User: The target is a peptidoglycan-binding protein from an unclassified Streptomyces, possibly just one domain of it: MLSVGSRGPDVVDLQQRLQGIGLYTGAADGYFDVSLQTALRRYQTARNIPQEDGAYGPLTRVVLTAETG

The starting nanobody, numbered sequentially along its chain, is: QVQLQESGGGLVQAGGSLRLSCAASEHTRSIIGTGWFRQAPGKEREFVAAILRRNGGTYYADSVKGRFTISRDNAKRTQYLQMSSLKPEDTAVYYCAAFGLRKRGSLITVEYYWGQGTQVTVSS

Computed backbone of the complex, before any changes:
Amino acid sequence: MLSVGSRGPDVVDLQQRLQGIGLYTGAADGYFDVSLQTALRRYQTARNIPQEDGAYGPLTRVVLTAETG
Amino acid sequence: QVQLQESGGGLVQAGGSLRLSCAASEHTRSIIGTGWFRQAPGKEREFVAAILRRNGGTYYADSVKGRFTISRDNAKRTQYLQMSSLKPEDTAVYYCAAFGLRKRGSLITVEYYWGQGTQVTVSS
Repeated sequence: MLSVGSRGPDVVDLQQRLQGIGLYTGAADGYFDVSLQTALRRYQTARNIPQEDGAYGPLTRVVLTAETG
Repeated sequence: QVQLQESGGGLVQAGGSLRLSCAASEHTRSIIGTGWFRQAPGKEREFVAAILRRNGGTYYADSVKGRFTISRDNAKRTQYLQMSSLKPEDTAVYYCAAFGLRKRGSLITVEYYWGQGTQVTVSS
């Protein structure tokens, strides 16, 4: 599970996927900051994901991967 | 509309195994994946595992990684959850789920289809 303060290539992948659907406007720099958390919460609300609130866990990963390839 | 039917729940001793099955009444093209959730008394329903339709990729909650395995048999429209090394904290009603992406005007959302649930009780 990724959350604020996480770093690395999995964070880059998350940032790029959310950029691709227009929900994240920051850099894909591999650092999970509050702006990424905000974008992720908006995604989770929009896709009816009630769990993982601002964290990138397995359910959000399933849904985002299904949507973005 | 898809209907989901679980089976395979029951009582098992800690350290034991169970296999849950979930049969679907039909295929639908809007379904992007299937999986399992669980709900213990007094707790929120939580994600357990899922398998993506497109590529067969599997995803697990941290609490079950290495102990549970999700799989499917597309010809039978059935998915399975093999549960091993069961612990009392795995005690819950387990719900089969199907996930669909759906457009509502300009918004994309996820629609969940649920089974009736099957009780799993792990005794210490």

Model: All structures and changes in binding here are computer predictions, not laboratory measurements.

User: What does Y59F do in the first round?

Model: Predicted binding is about the same, so the starting design remains the incumbent. In CDR2, Tyr59 lies against Arg61 and Val62 on a target helix. Phe59 keeps those contacts and adds the target's Thr65, suggesting that the hydroxyl is dispensable.

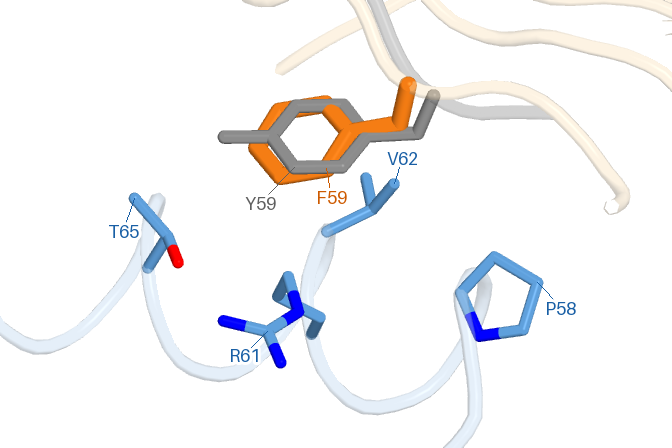
Y59F beside Pro58, Arg61, Val62 and Thr65, with the old side chain gray, the new one orange and target residues blue. Here and below, any dashes link polar atoms that lie close in one sampled model; some don't hold up in repeat predictions, and the text doesn't count them.

User: What about F99A+I108T in CDR3?

Model: The pair makes a much poorer predicted binder and is dropped. Ala99 loses Phe99's faint contact with the target's Leu59, while Thr108 still touches and hydrogen-bonds to the target's Arg47. The binder's Thr109 loses its hydrogen bond to the target's Ala46 backbone. Both edits remove hydrophobic bulk, but their effects cannot be separated.

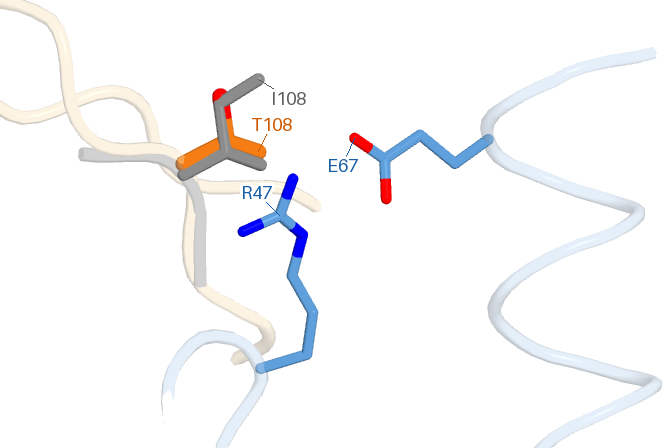
I108T near the target's Arg47 and Glu67.

User: And R54S in CDR2?

Model: This is a better predicted binder and becomes the incumbent. Arg54 hydrogen-bonds to the backbone of the target's Thr65 and Ala66, whereas Ser54 makes no lasting contact. Elsewhere, the binder's Val110 gains a backbone-to-backbone bond with the target's Arg47. Removing the long arginine may let CDR3 settle more favorably.

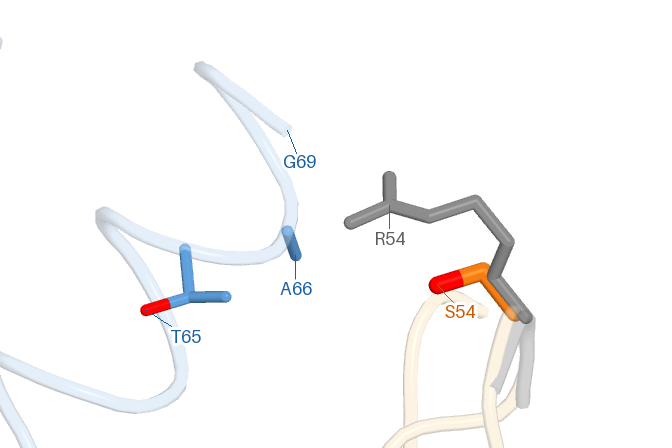
R54S near the target's Thr65, Ala66 and Gly69.

User: How does E111Y fare?

Model: It gives a far poorer predicted binder, and Glu111 stays. Neither side chain at this CDR3 position consistently touches the target, yet neighboring Thr109 loses its bond to the target's Ala46, and Tyr112 stops resting against the target's Asn48. Glutamate may help shape the loop.

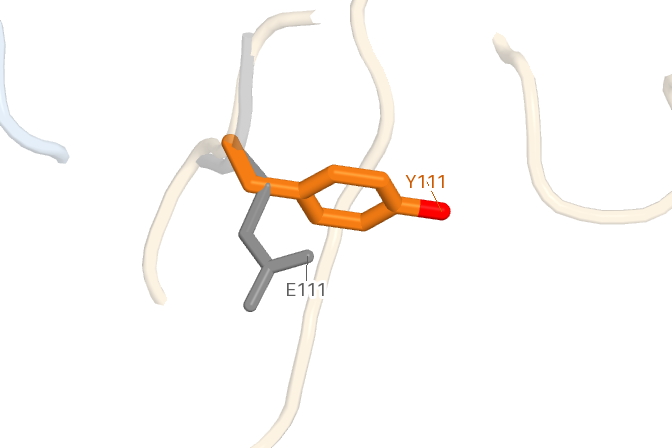
E111Y, with no target residue close enough to show.

User: What happens with V110A next door?

Model: The result is a much poorer predicted binder, so the incumbent stands. Val110 spans two target helices, touching Arg47 and Val63. Ala110 loses Val63 and the backbone pairing with Arg47, and Thr109's bond goes too, although the binder's Leu101 now meets the target's Glu67. Alanine is probably too small to fill the space.

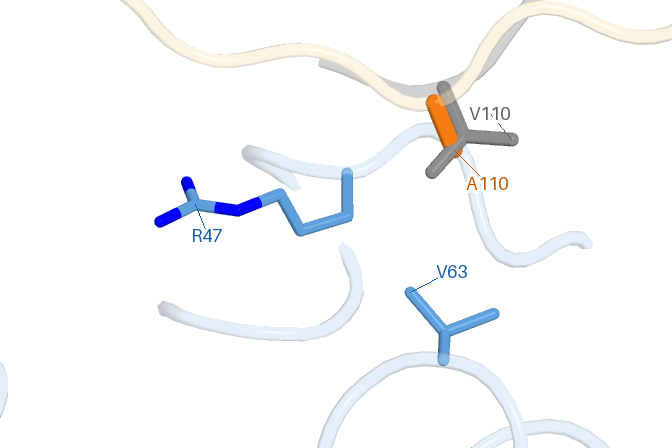
V110A with the target's Arg47 and Val63.

User: What comes of L101F, also in CDR3?

Model: A better predicted binder emerges and takes over as the incumbent. Leu101 has no persistent contact, but Phe101 lies across the target's Val63, Ala66 and Glu67. The binder's Leu52 and Phe99 also pick up contacts on that helix. The broad ring likely covers nonpolar surface that leucine leaves open.

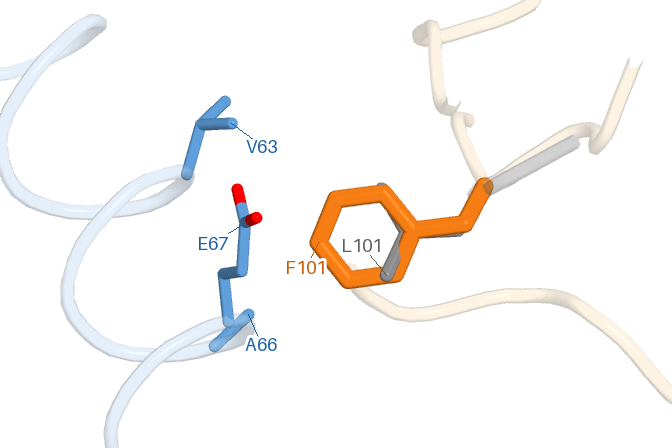
L101F against the target's Val63, Ala66 and Glu67.

User: How about T109S?

Model: It is a comparable predicted binder and is not adopted. Ser109 gives up threonine's hydrogen bond to the target's Ala46 backbone and leans on Arg47 instead, while the binder's Tyr112 reaches the target's Pro50. Losing that bond alone therefore seems insufficient to explain the earlier declines.

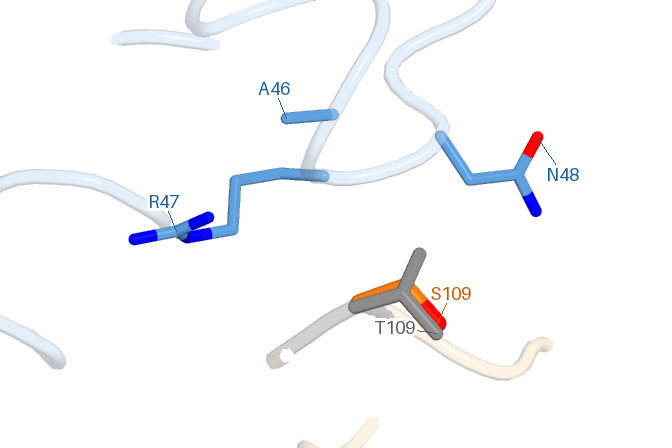
T109S near the target's Ala46, Arg47 and Asn48.

User: What does R29E do in CDR1?

Model: Predicted binding hardly moves, and Arg29 stays. Neither residue holds any contact with the target, which may be why reversing the charge matters so little.

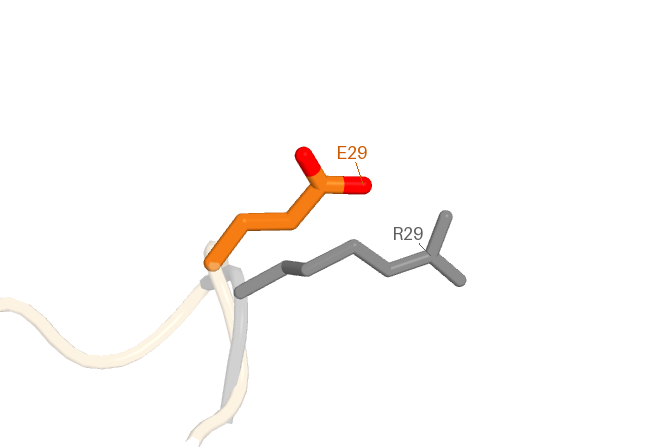
R29E, with no target residue within range.

User: And Y112I in CDR3?

Model: That makes a far poorer predicted binder and is discarded. Tyr112 rests against Asn48, in a target loop, and hydrogen-bonds to its backbone. Ile112 cannot form that side-chain bond and touches only Pro50. Other contacts rearrange, with the binder's Arg45 replacing Phe47 as the backbone partner of the target's Gln51. Tyrosine appears to anchor this edge of the interface.

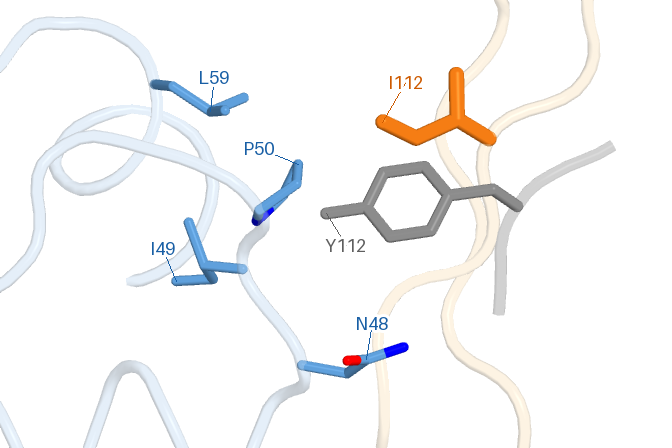
Y112I among the target's Asn48, Ile49, Pro50 and Leu59.

User: What about F101P+I108V?

Model: Together they yield a much poorer predicted binder, leaving the incumbent in place. Pro101 loses all of phenylalanine's helix contacts. Val108 keeps its backbone bond to the target's Arg47 but no longer nestles against it, and the binder's Val110 loses the target's Val63. Reduced packing or proline's backbone constraint could be responsible.

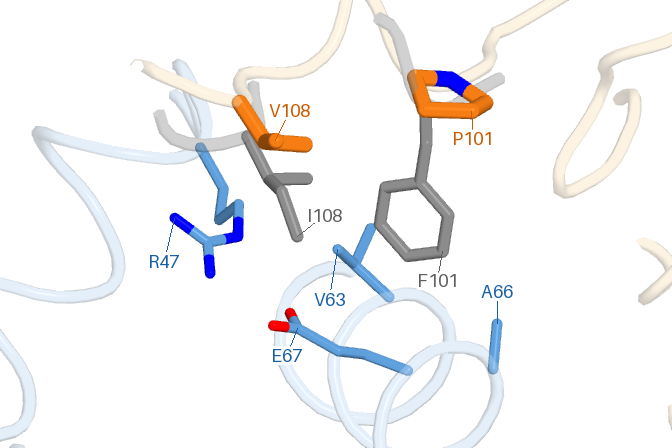
F101P+I108V with the target's Arg47, Val63, Ala66 and Glu67.

User: What does the round with Y59Q show?

Model: The variant is a poorer predicted binder, so Tyr59 is retained. Gln59 still touches the target's Arg61 and Val62 and adds Pro58, but the binder's Val110 loses its backbone pairing with the target's Arg47. Since phenylalanine is tolerated here, a flat ring probably suits this surface better than a flexible amide.

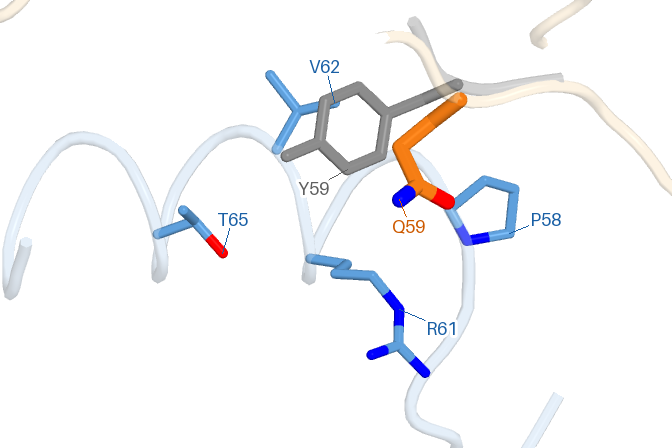
Y59Q beside the target's Pro58, Arg61, Val62 and Thr65.

User: How does I32F+I108L turn out?

Model: The new design is a better predicted binder and becomes the incumbent. In CDR1, Phe32 keeps isoleucine's contact with the target's Ala66 and adds Val63, which the binder's Phe101 relinquishes. Leu108 preserves the interactions with the target's Arg47 and extends to Glu67. Both may improve the fit against the helices, but neither can be credited alone.

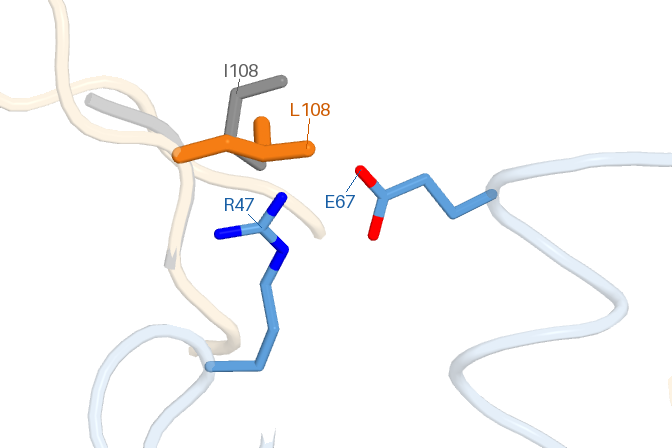
I108L with the target's Arg47 and Glu67.

User: And F101K+Y112W?

Model: This combination is a poorer predicted binder and is set aside. Trp112 hydrogen-bonds to the backbone of the target's Arg47 and Asn48 and spreads onto Pro50, Leu59 and Val63. Meanwhile, the binder's Phe32 and Val110 lose the target's Val63, and Lys101 loses phenylalanine's contacts with Ala66 and Glu67, forming no lasting salt bridge. Tryptophan may crowd its neighbors, or the missing ring at 101 may explain the decline.

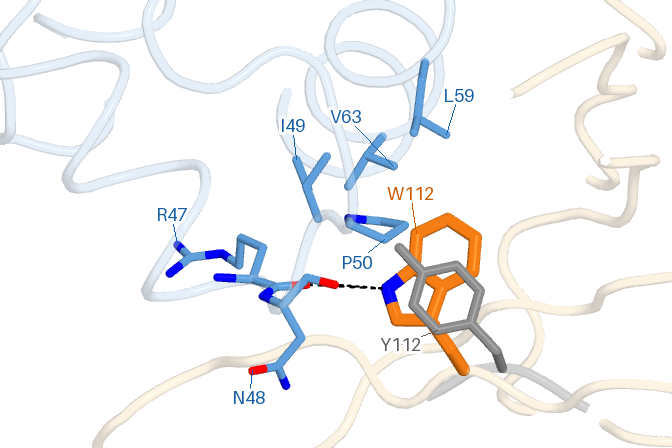
Y112W near the target's Arg47, Asn48, Pro50, Leu59 and Val63.

User: What about L52M in CDR2?

Model: As a predicted binder it is level with the incumbent, which stays. Met52 keeps leucine's contacts with the target's Val62 and Ala66 and adds Thr65. Either nonpolar chain seems adequate.

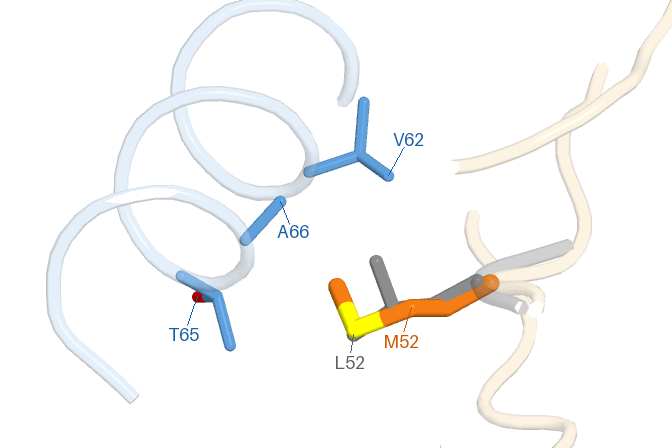
L52M against the target's Val62, Thr65 and Ala66.

User: What happens with Y112N?

Model: It produces a far poorer predicted binder and is not kept. Asn112 retains the bond to the target's Asn48 backbone and adds one to Gln51, but loses the ring's packing. The nanobody shifts, its Phe32 leaving the target's Ala66 and its Phe37 leaving Leu59. Together with the isoleucine result, this suggests the position needs both bulk and a hydrogen-bond donor.

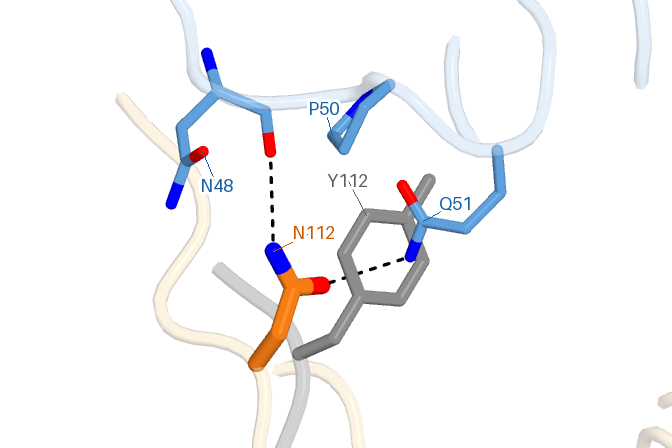
Y112N near the target's Asn48, Pro50 and Gln51, with the old binder superimposed on the new pose.

User: How does L107T do in CDR3?

Model: Predicted binding is essentially unchanged, and the incumbent holds. Leucine and threonine both merely graze the target's Ala46, so there is probably little packing to lose.

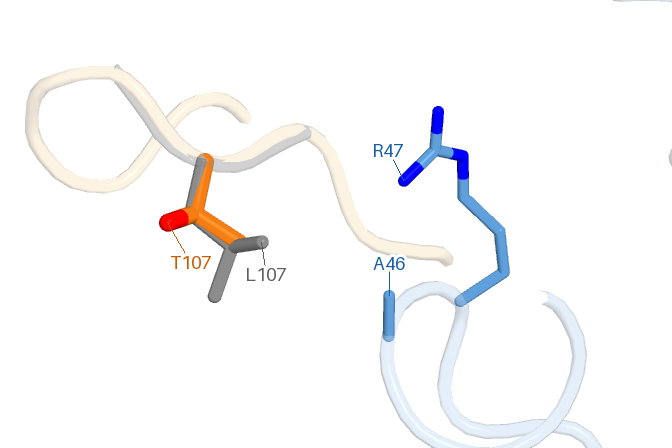
L107T near the target's Ala46 and Arg47.

User: And L107Q?

Model: It too is a similar predicted binder, so Leu107 remains. Gln107 only brushes the target's Ala46 and Arg47, consistent with a peripheral position that tolerates polar side chains.

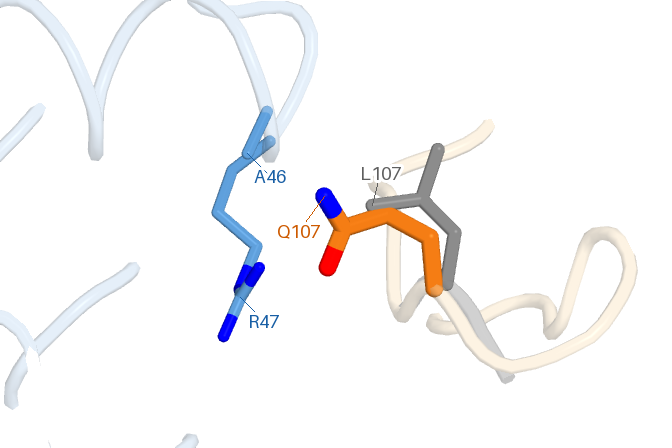
L107Q near the target's Ala46 and Arg47.

User: Which design is best overall?

Model: The incumbent carrying I32F+R54S+L101F+I108L is a far better predicted binder than the start, with a confidently modelled interface. Its sequence is: QVQLQESGGGLVQAGGSLRLSCAASEHTRSIFGTGWFRQAPGKEREFVAAILRSNGGTYYADSVKGRFTISRDNAKRTQYLQMSSLKPEDTAVYYCAAFGFRKRGSLLTVEYYWGQGTQVTVSS

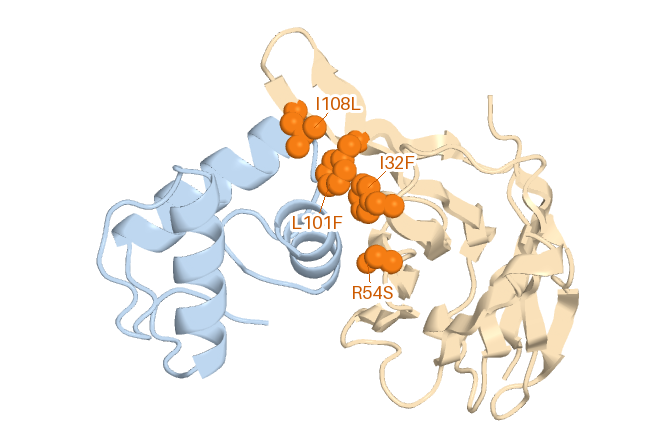
The final complex, with the target pale blue, the binder pale orange and the side chains that differ from the start as orange spheres.

User: What does this target want from a binder?

Model: The predictions favor nonpolar coverage of the target helix running through Pro58, Leu59, Val62, Val63 and Ala66. The binder supplies it with rings at 59 and 101, leucine or methionine at 52, Ala50, and framework Phe37 and Phe47. Phe32 and Leu108 add to it, with support only as a pair.

Around the target's Arg47 and Asn48, they favor backbone hydrogen bonds from binder positions 108 and 110, valine at 110 reaching the target's Val63, and tyrosine at 112 for both packing and hydrogen bonding. Serine is preferred to arginine at 54, while 29, 107 and 109 tolerate the edits tried.

They argue against shrinking Val110, removing the ring at 59 or 112, or swapping Glu111 for tyrosine even though it sits off the target. Paired edits that strip the ring from 99 or 101 are also disfavored, and extra contacts are no guarantee of better predicted binding when they come at the expense of existing packing.